# Mutating a helical minibinder against a Bergeyella zoohelcum Nudix protein

A phenylalanine on a target loop, touched by side chains from two binder helices, was the most distinctive residue of this site. The target was a Nudix hydrolase domain-containing protein from Bergeyella zoohelcum, and the binder a three-helix minibinder of 76 residues. All structures and effects on binding described here came from computation, and none was measured.

Target sequence: MKNIPHQFSIRVYGCAVKDSHVLVSHEHYQGSYFTKFPGGGVEFGEGLHDALIREWKEEMGLDISIQAHFYTQDFFQSSAFDATVQIVTVYYLVDILNEKQLEILDHRLQEVRWLPISSENPMTFPVDQLVLEKLKSTFLL

Starting binder sequence: SMAIEIASMMEYFDDLAMQSGLTKEQRKEFLKKLDELISQFAKLVSDNNLTEEEFEKKKQEYKEELNKVFDEIKNQ

The two are predicted to dock like this:
């Protein structure tokens, strides 16, 4: 390894599972389209649960109840933009408390939809692809 | 892959904005400029068939501009 990262990016995501579907978001920037689990970065001074609750409220107006830890990225990953940044991602299973109040509040979100967990894997980022495969193993038998 | 690097660049600066002790107003101002510059960069990449070397050079230019904008806002 030629460069050793010297800062962390800690990111937290939620998997809301209902009727063999999981909620995903679609984000876009001028012709580039990304399918992700909703969530984002952890701020100094907040815990992982608080960060996830904040992100879902800010992006979609959704209140959530965190049900369980699901997965924490257990392999090394640097940022595709800056190799001095090491990425750690954490995923929780969540329940949505106010689904009928869903609205797109973050201008970076194009849409939010329920993805059949059985779908051919549409996730853009490798860690999200891995998490969807784990959801298949957990919720589809 | 250029699209993934641009998305990662945006995430990098999102983190910077959230972790640097900016006021709510400073953060909102920076995030607005971040969106403008990242959209500009993404459009340039979408509209052109850049070589890896050309992309890397442009990426560095936008990184430098974003760092400059961040410093200006932080010091207000």
């Amino acid at each position: 390894m030629k460069n050793i990262p010297h800062q962390f990016s800690i990111r937290v995501y939620g998997c809301a599972v209902k009727d063999s579907h999981v909620l995903v978001s679609h984000e876009h920037y001028q012709g580039s389209y990304f399918t992700k689990f909703p969530g984002g970065g952890v701020e100094f001074g907040e815990g992982l649960h608080d960060a996830l609750i904040r992100e879902w409220k800010e992006e979609m107006g959704l209140d959530i109840s965190i049900q369980a830890h699901f997965y924490t990225q257990d392999f090394f990953q640097s940022s595709a933009f800056d190799a001095t940044v090491q990425i750690v991602t954490v995923y929780y299973l969540v329940d949505i408390l106010n689904e009928k109040q869903l609205e797109i509040l973050d201008h970076r979100l194009q849409e939010v939809r329920w993805l059949p967990i059985s779908s051919e894997n549409p996730m853009t980022f490798p860690v999200d692809q891995l998490v969807l495969e784990k959801l298949k193993s957990t919720f589809l038998l | 892959s250029m699209a993934i690097e641009i998305a990662s660049m945006m995430e990098y600066f999102d983190d910077l904005a959230m972790q640097s002790g900016l006021t709510k107003e400073q953060r909102k101002e920076f995030l607005k400029k971040l969106d403008e510059l990242i959209s500009q960069f993404a459009k340039l990449v979408s509209d052109n068939n850049l070589t890896e070397e050309e992309f890397e050079k442009k990426k560095q230019e936008y990184k430098e501009e974003l760092n400059k904008v961040f410093d200006e806002i932080k010091n207000q």

That phenylalanine was the target's Phe81. Binder helix 1 ran from it toward the target's Arg11 and Glu43, while helix 2 faced the target's Tyr29, His107 and Arg108. Every mutation was made in the binder, and each mutant was compared with the parent sequence, the best design up to that point.

## 1. M10R and N49D

Together, M10R and N49D were predicted to be neutral. Binder Met10 had rested against the target's Tyr29 and Arg108. Arg10 kept both contacts, hydrogen-bonded to Tyr29 and formed a salt bridge with target Glu27, while binder Glu11 gained one with target Arg11. However, Arg10 also sat near the target's positive Lys36 and Arg108, and repulsion may have cancelled the gains. Loop position 49 had no lasting target contact in either form. The parent sequence was kept.

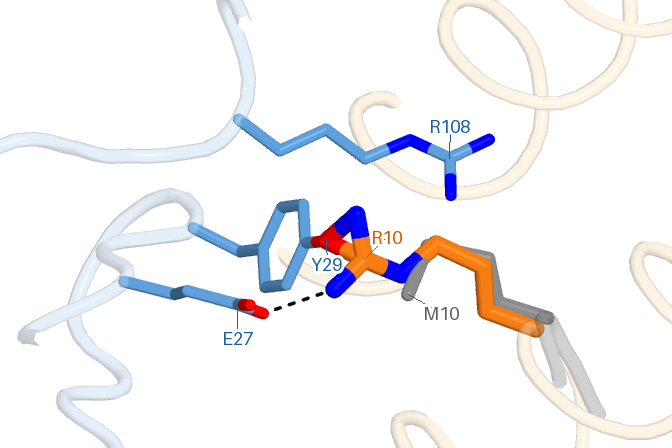
M10R beside target Glu27, Tyr29 and Arg108, with the old side chain in gray, the new one in orange and target residues in blue. Here and below, any dashes link polar atoms that lie close in one sampled model; the text counts only contacts that most of the models share.

## 2. E11D and D15K

With E11D and D15K, predicted binding was sharply reduced. In the parent sequence, Glu11 had contacted target Arg11 and paired with target Lys36, while Asp15 had bonded to target Ser9 and Arg11. The mutant could not be placed reliably, so its contacts were unknown. Shortening one acid and reversing the other's charge plausibly spoiled the match to this basic patch.

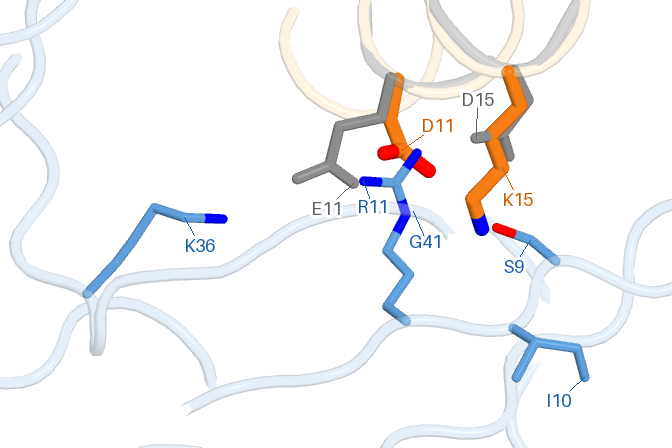
E11D and D15K laid onto the parent's pose, near target Ser9, Arg11 and Lys36.

## 3. E11N and K63I

The E11N and K63I mutant was predicted to bind much more weakly, and its position on the target was uncertain. Asparagine lacked the charge and reach with which binder Glu11 had engaged target Lys36. On helix 3, branched isoleucine replaced a flexible lysine that had touched target Phe81. Either change could have been responsible.

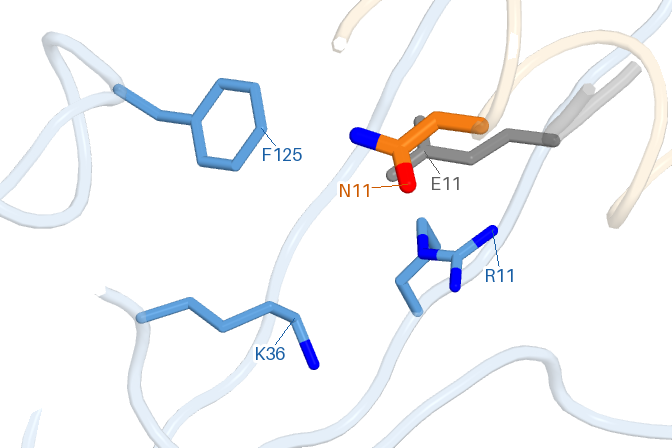
E11N with target Arg11, Lys36 and Phe125.

## 4. D14L and K63N

D14L with K63N was predicted to be strongly deleterious. Leucine could not reproduce the salt bridge from binder Asp14 to target Arg108, and asparagine offered target Phe81 less hydrocarbon than Lys63 had. No dependable model of the complex emerged to test either explanation.

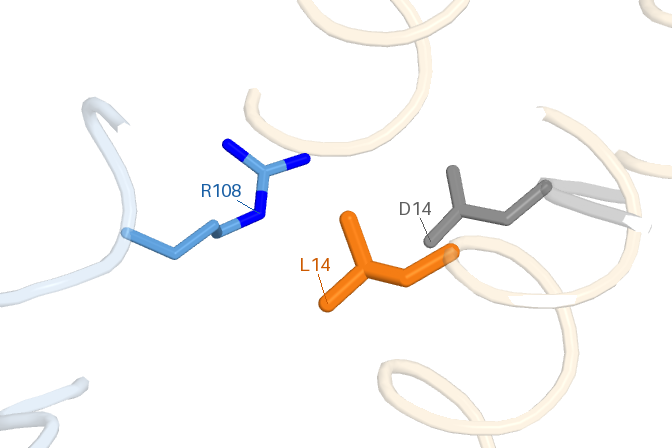
D14L next to target Arg108.

## 5. D35T and A42W

The helix 2 mutations D35T and A42W were predicted to diminish binding greatly. Binder Asp35 had hydrogen-bonded to target His107 and paired with Arg108, while Ala42 had lain against target Tyr29. Threonine may have fitted the polar site poorly, or tryptophan may have been too bulky, but the binding mode was too uncertain to tell.

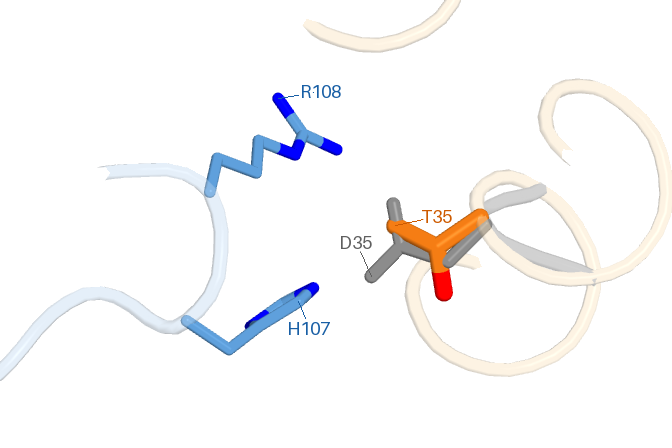
D35T overlaid on the parent's pose, beside target His107 and Arg108.

## 6. E5S, E11S and Y12N

Combining E5S, E11S and Y12N was predicted to be very harmful, and left the binder without a credible placement. Its Glu5 had touched target Ala80, Glu11 had met target Arg11 and Lys36, and Tyr12 had covered target Phe81, Asp82 and Val85. The smaller replacements probably stripped both contact surface and useful charge from helix 1.

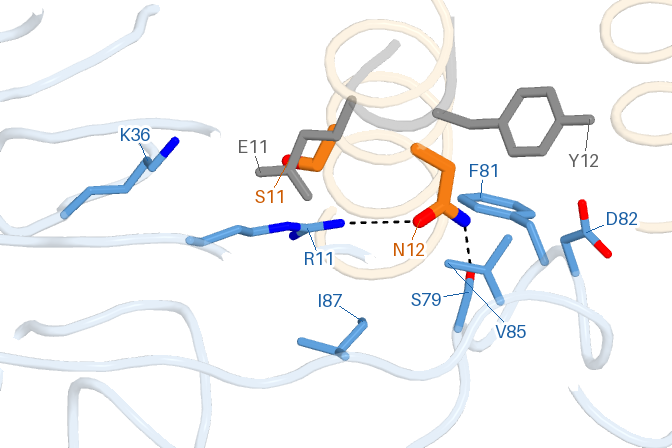
Y12N and E11S among target residues including Arg11, Lys36, Phe81, Asp82 and Val85.

## 7. M9L and L34F

Predicted binding fell steeply with M9L and L34F. Binder Met9 had leaned on target Phe81, whereas Leu34 had only grazed target Arg108. Both replacements were hydrophobic but differently shaped, and might have disturbed the interface or the helical bundle itself. The modelled complex was too unreliable to show which.

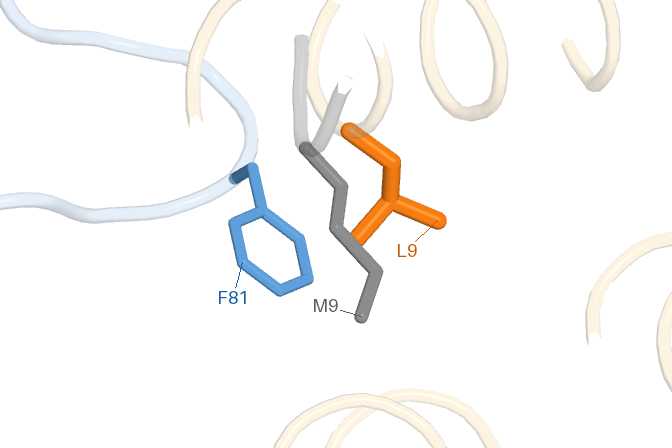
M9L next to target Phe81.

## 8. M18R, S39D and S46K

M18R, S39D and S46K were together predicted to boost binding greatly. Binder Met18 had simply touched target Glu43, whereas Arg18 formed salt bridges with both Glu43 and Glu58, despite the target's Arg54 nearby. Binder Ser39 and Ser46 had only brushed target Gln30. Now Asp39 paired with target Arg108, and Lys46 lay against Gln30.

Elsewhere, binder Ala7 and Ile38 gained contact with target Tyr29, and Asp35 gained a backbone hydrogen bond with Arg108. Binder Met10 and Asp14 lost their hold on that arginine, so the Asp14 bridge was dispensable here. Better charge matching was a likely reason for the gain, though no mutation was isolated. This mutant became the parent sequence.

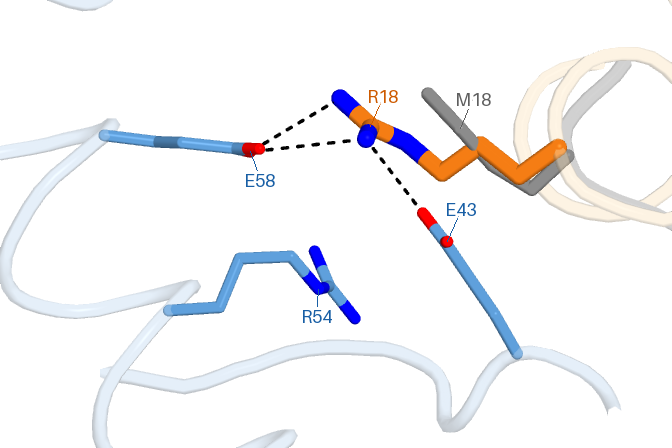
M18R with target Glu43, Arg54 and Glu58.

## 9. S8A and Q19N

The mutant carrying S8A and Q19N was predicted to bind more tightly. Binder Ala8 kept serine's contacts with target Ala80 and Phe81, and its helix-favoring methyl group plausibly suited that nonpolar spot. In the binder's loop, Gln19 had hydrogen-bonded to the backbone of target Val42. The shorter Asn19 bonded to the backbone of Phe44 instead, still touching that residue and now also Glu43. Although binder Glu11 lost its salt bridge with target Lys36, both mutations entered the parent sequence.

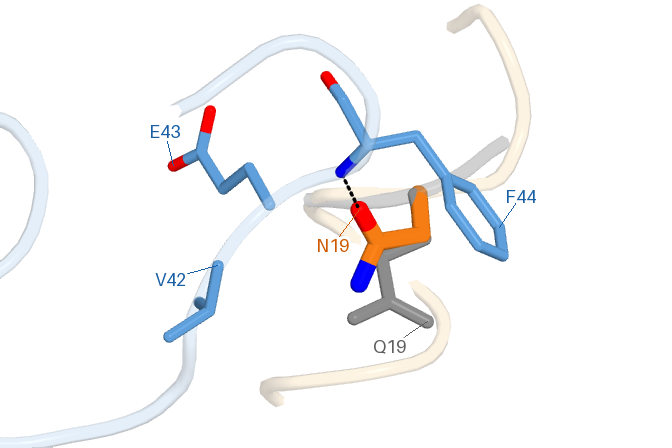
Q19N beside target Val42, Glu43 and Phe44.

## 10. F13H and I38H

Introducing F13H and I38H was predicted to be highly deleterious. Binder His13 still touched target Phe81, as Phe13 had, but His38 lost isoleucine's contact with target Tyr29. The binder also lost contacts from Glu5 to Ala80, Ala7 to Tyr29 and Asp35 to His107, while its Met10 and Asp14 returned to target Arg108. The more polar histidines may have served these hydrophobic positions poorly.

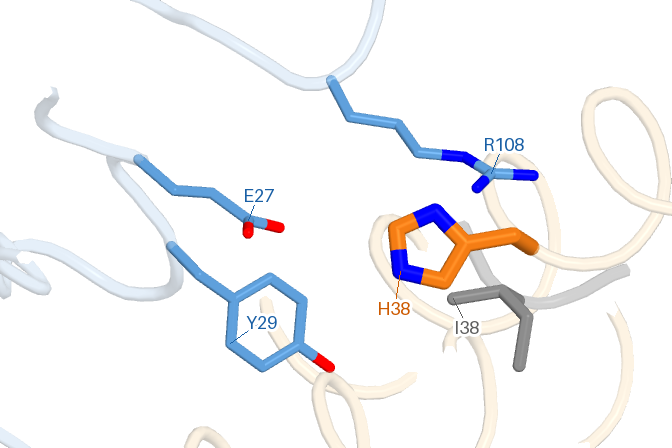
I38H near target Glu27, Tyr29 and Arg108.

## 11. A8F and M9L

For A8F with M9L, predicted binding was severely reduced, and no trustworthy arrangement of the complex was found. Binder Ala8 had fitted against target Ala80 and Phe81, with Met9 also touching Phe81. An aromatic ring at position 8 may have crowded this loop, although M9L could also have been the cause.

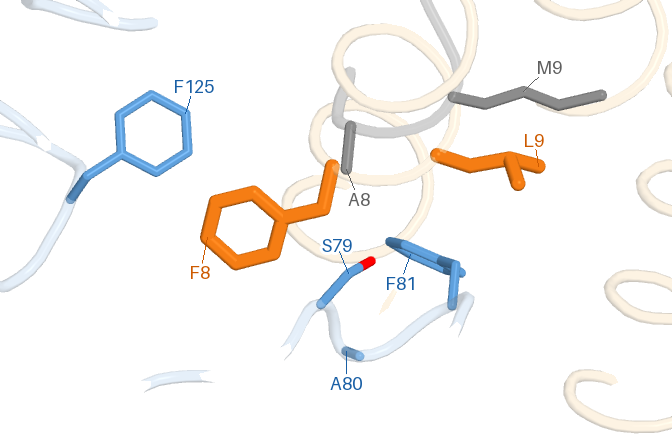
A8F and M9L with target Ser79, Ala80, Phe81 and Phe125.

## 12. M9L and R27Q

Pairing M9L with R27Q was predicted to be very harmful. Binder Leu9 retained methionine's contact with target Phe81, and Met10 regained target Arg108. Neutral Gln27, however, lost the salt bridge that binder Arg27 had made with target Glu43. That was the clearest change in contacts, but a poorer fit of leucine could not be excluded.

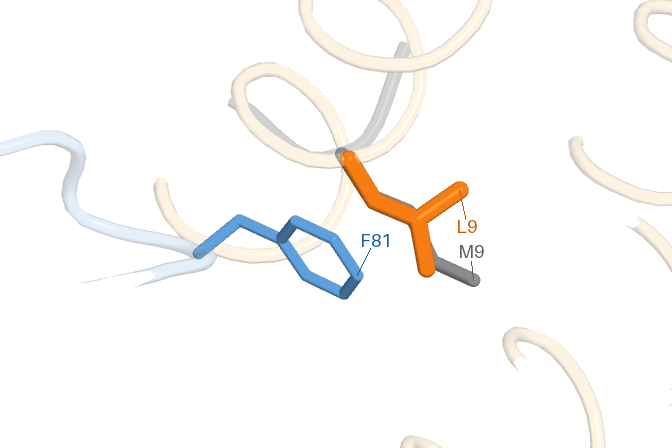
M9L against target Phe81.

## 13. R18P, R27A and K59W

The triple mutant R18P, R27A and K59W was predicted to bind far more weakly. It removed both binder arginines that had paired with target Glu43, including Arg18's link to Glu58. Proline may also have distorted the end of helix 1, and tryptophan added bulk where binder Lys59 had met target Phe81. The new contacts could not be modelled with confidence.

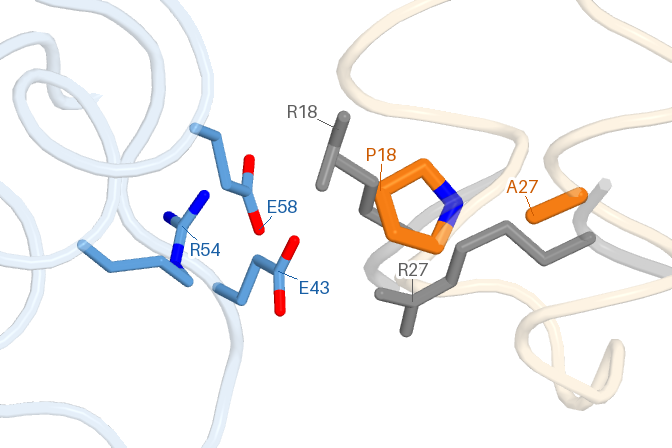
R18P and R27A near target Glu43, Arg54 and Glu58.

## 14. A7E, M9L and D15K

A7E, M9L and D15K were predicted to diminish binding drastically, with no well-defined complex. Binder Ala7 had touched target Tyr29 and Phe34, and an acid there might have been repelled by nearby target Glu27. Lys15 replaced a partner of target Arg11 with a like charge, and Leu9 again altered a neighbor of target Phe81. Their shares of the loss could not be separated.

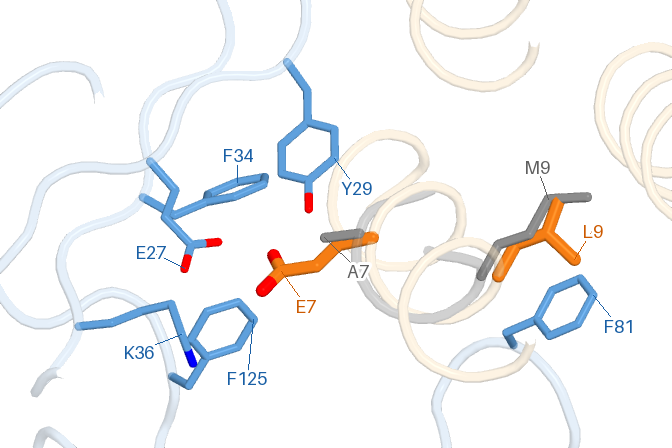
A7E and M9L laid onto the parent's pose, with target Glu27, Tyr29, Phe34, Lys36, Phe81 and Phe125.

## 15. A7R and D35N

A7R with D35N was predicted to be beneficial. Binder Arg7 kept alanine's contacts with target Tyr29 and Phe34, extended to Lys36 and Phe125, and formed a salt bridge with Glu27. A long chain with a positive tip appeared to suit these aromatic and acidic neighbors, despite the like charge of Lys36.

Binder Asn35 gave up aspartate's salt bridge with target Arg108 and its hydrogen bond to His107, but still touched His107 and hydrogen-bonded to Arg108. Binder Asp39 and Lys46 gained contacts with target Gln30 and Gly31, respectively, while Ala3 lost Phe34. Both mutations were carried into the parent sequence.

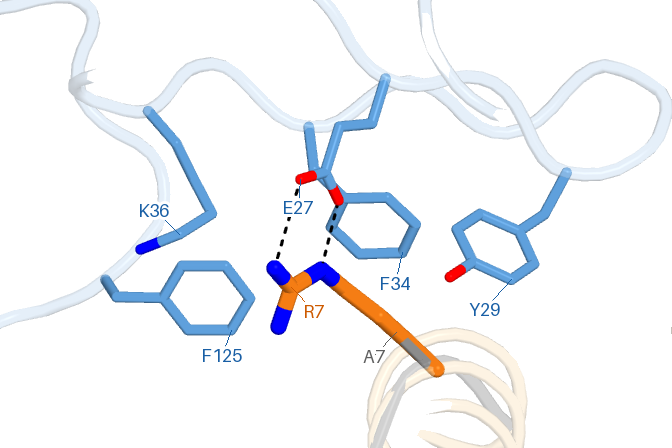
A7R among target Glu27, Tyr29, Phe34, Lys36 and Phe125.

## 16. E11Q and I38L

Predicted binding was reduced by E11Q and I38L. Binder Gln11 still touched target Arg11 but lacked glutamate's salt bridge, suggesting that charge mattered as well as length. Binder Leu38 lost isoleucine's contact with target Tyr29 and only skimmed Arg108. The new contacts with target Gln30 and Gly31 also disappeared. The parent sequence was retained.

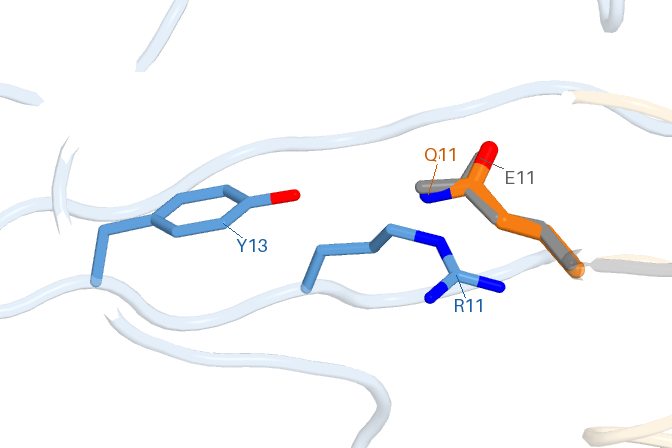
E11Q beside target Arg11 and Tyr13.

## The resulting design and the target's preferences

The best design was mutant 15, which carried A7R, S8A, M18R, Q19N, D35N, S39D and S46K. Its interface was modelled with confidence, and it was predicted to bind far more tightly than the starting binder.

Final binder sequence: SMAIEIRAMMEYFDDLARNSGLTKEQRKEFLKKLNELIDQFAKLVKDNNLTEEEFEKKKQEYKEELNKVFDEIKNQ

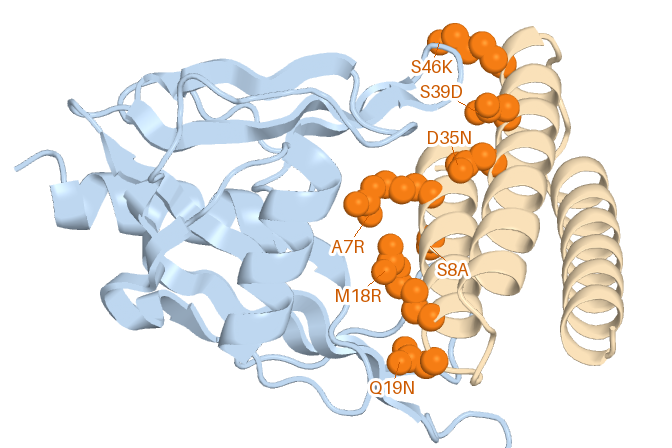
The whole final complex, with the target in pale blue, the binder in pale orange and side chains that differ from the start as orange spheres.

Because mutations always came in groups, preferences at single positions remained inferences. Around target Phe81, the predictions favored a small residue at binder position 8, hydrophobic Met9, Tyr12 and Phe13, and long lysines at 59 and 63. At target Tyr29 they favored binder Ile38 and a compact Ala42.

Elsewhere they favored matched charges: binder Glu11 and Asp15 for target Arg11, Arg18 and Arg27 for the acidic patch at target Glu43, Arg7 for target Glu27, and Asp39 for target Arg108. Neutral hydrogen bonding was compatible with the best predictions at binder Asn19 and Asn35.

The predictions argued against removing those paired charges, adding bulky rings at binder positions 8, 42 or 59, and making the hydrophobic contacts more polar. Even conservative swaps called for caution, since every mutant that replaced binder Met9, Glu11 or Ile38 was predicted to bind more weakly.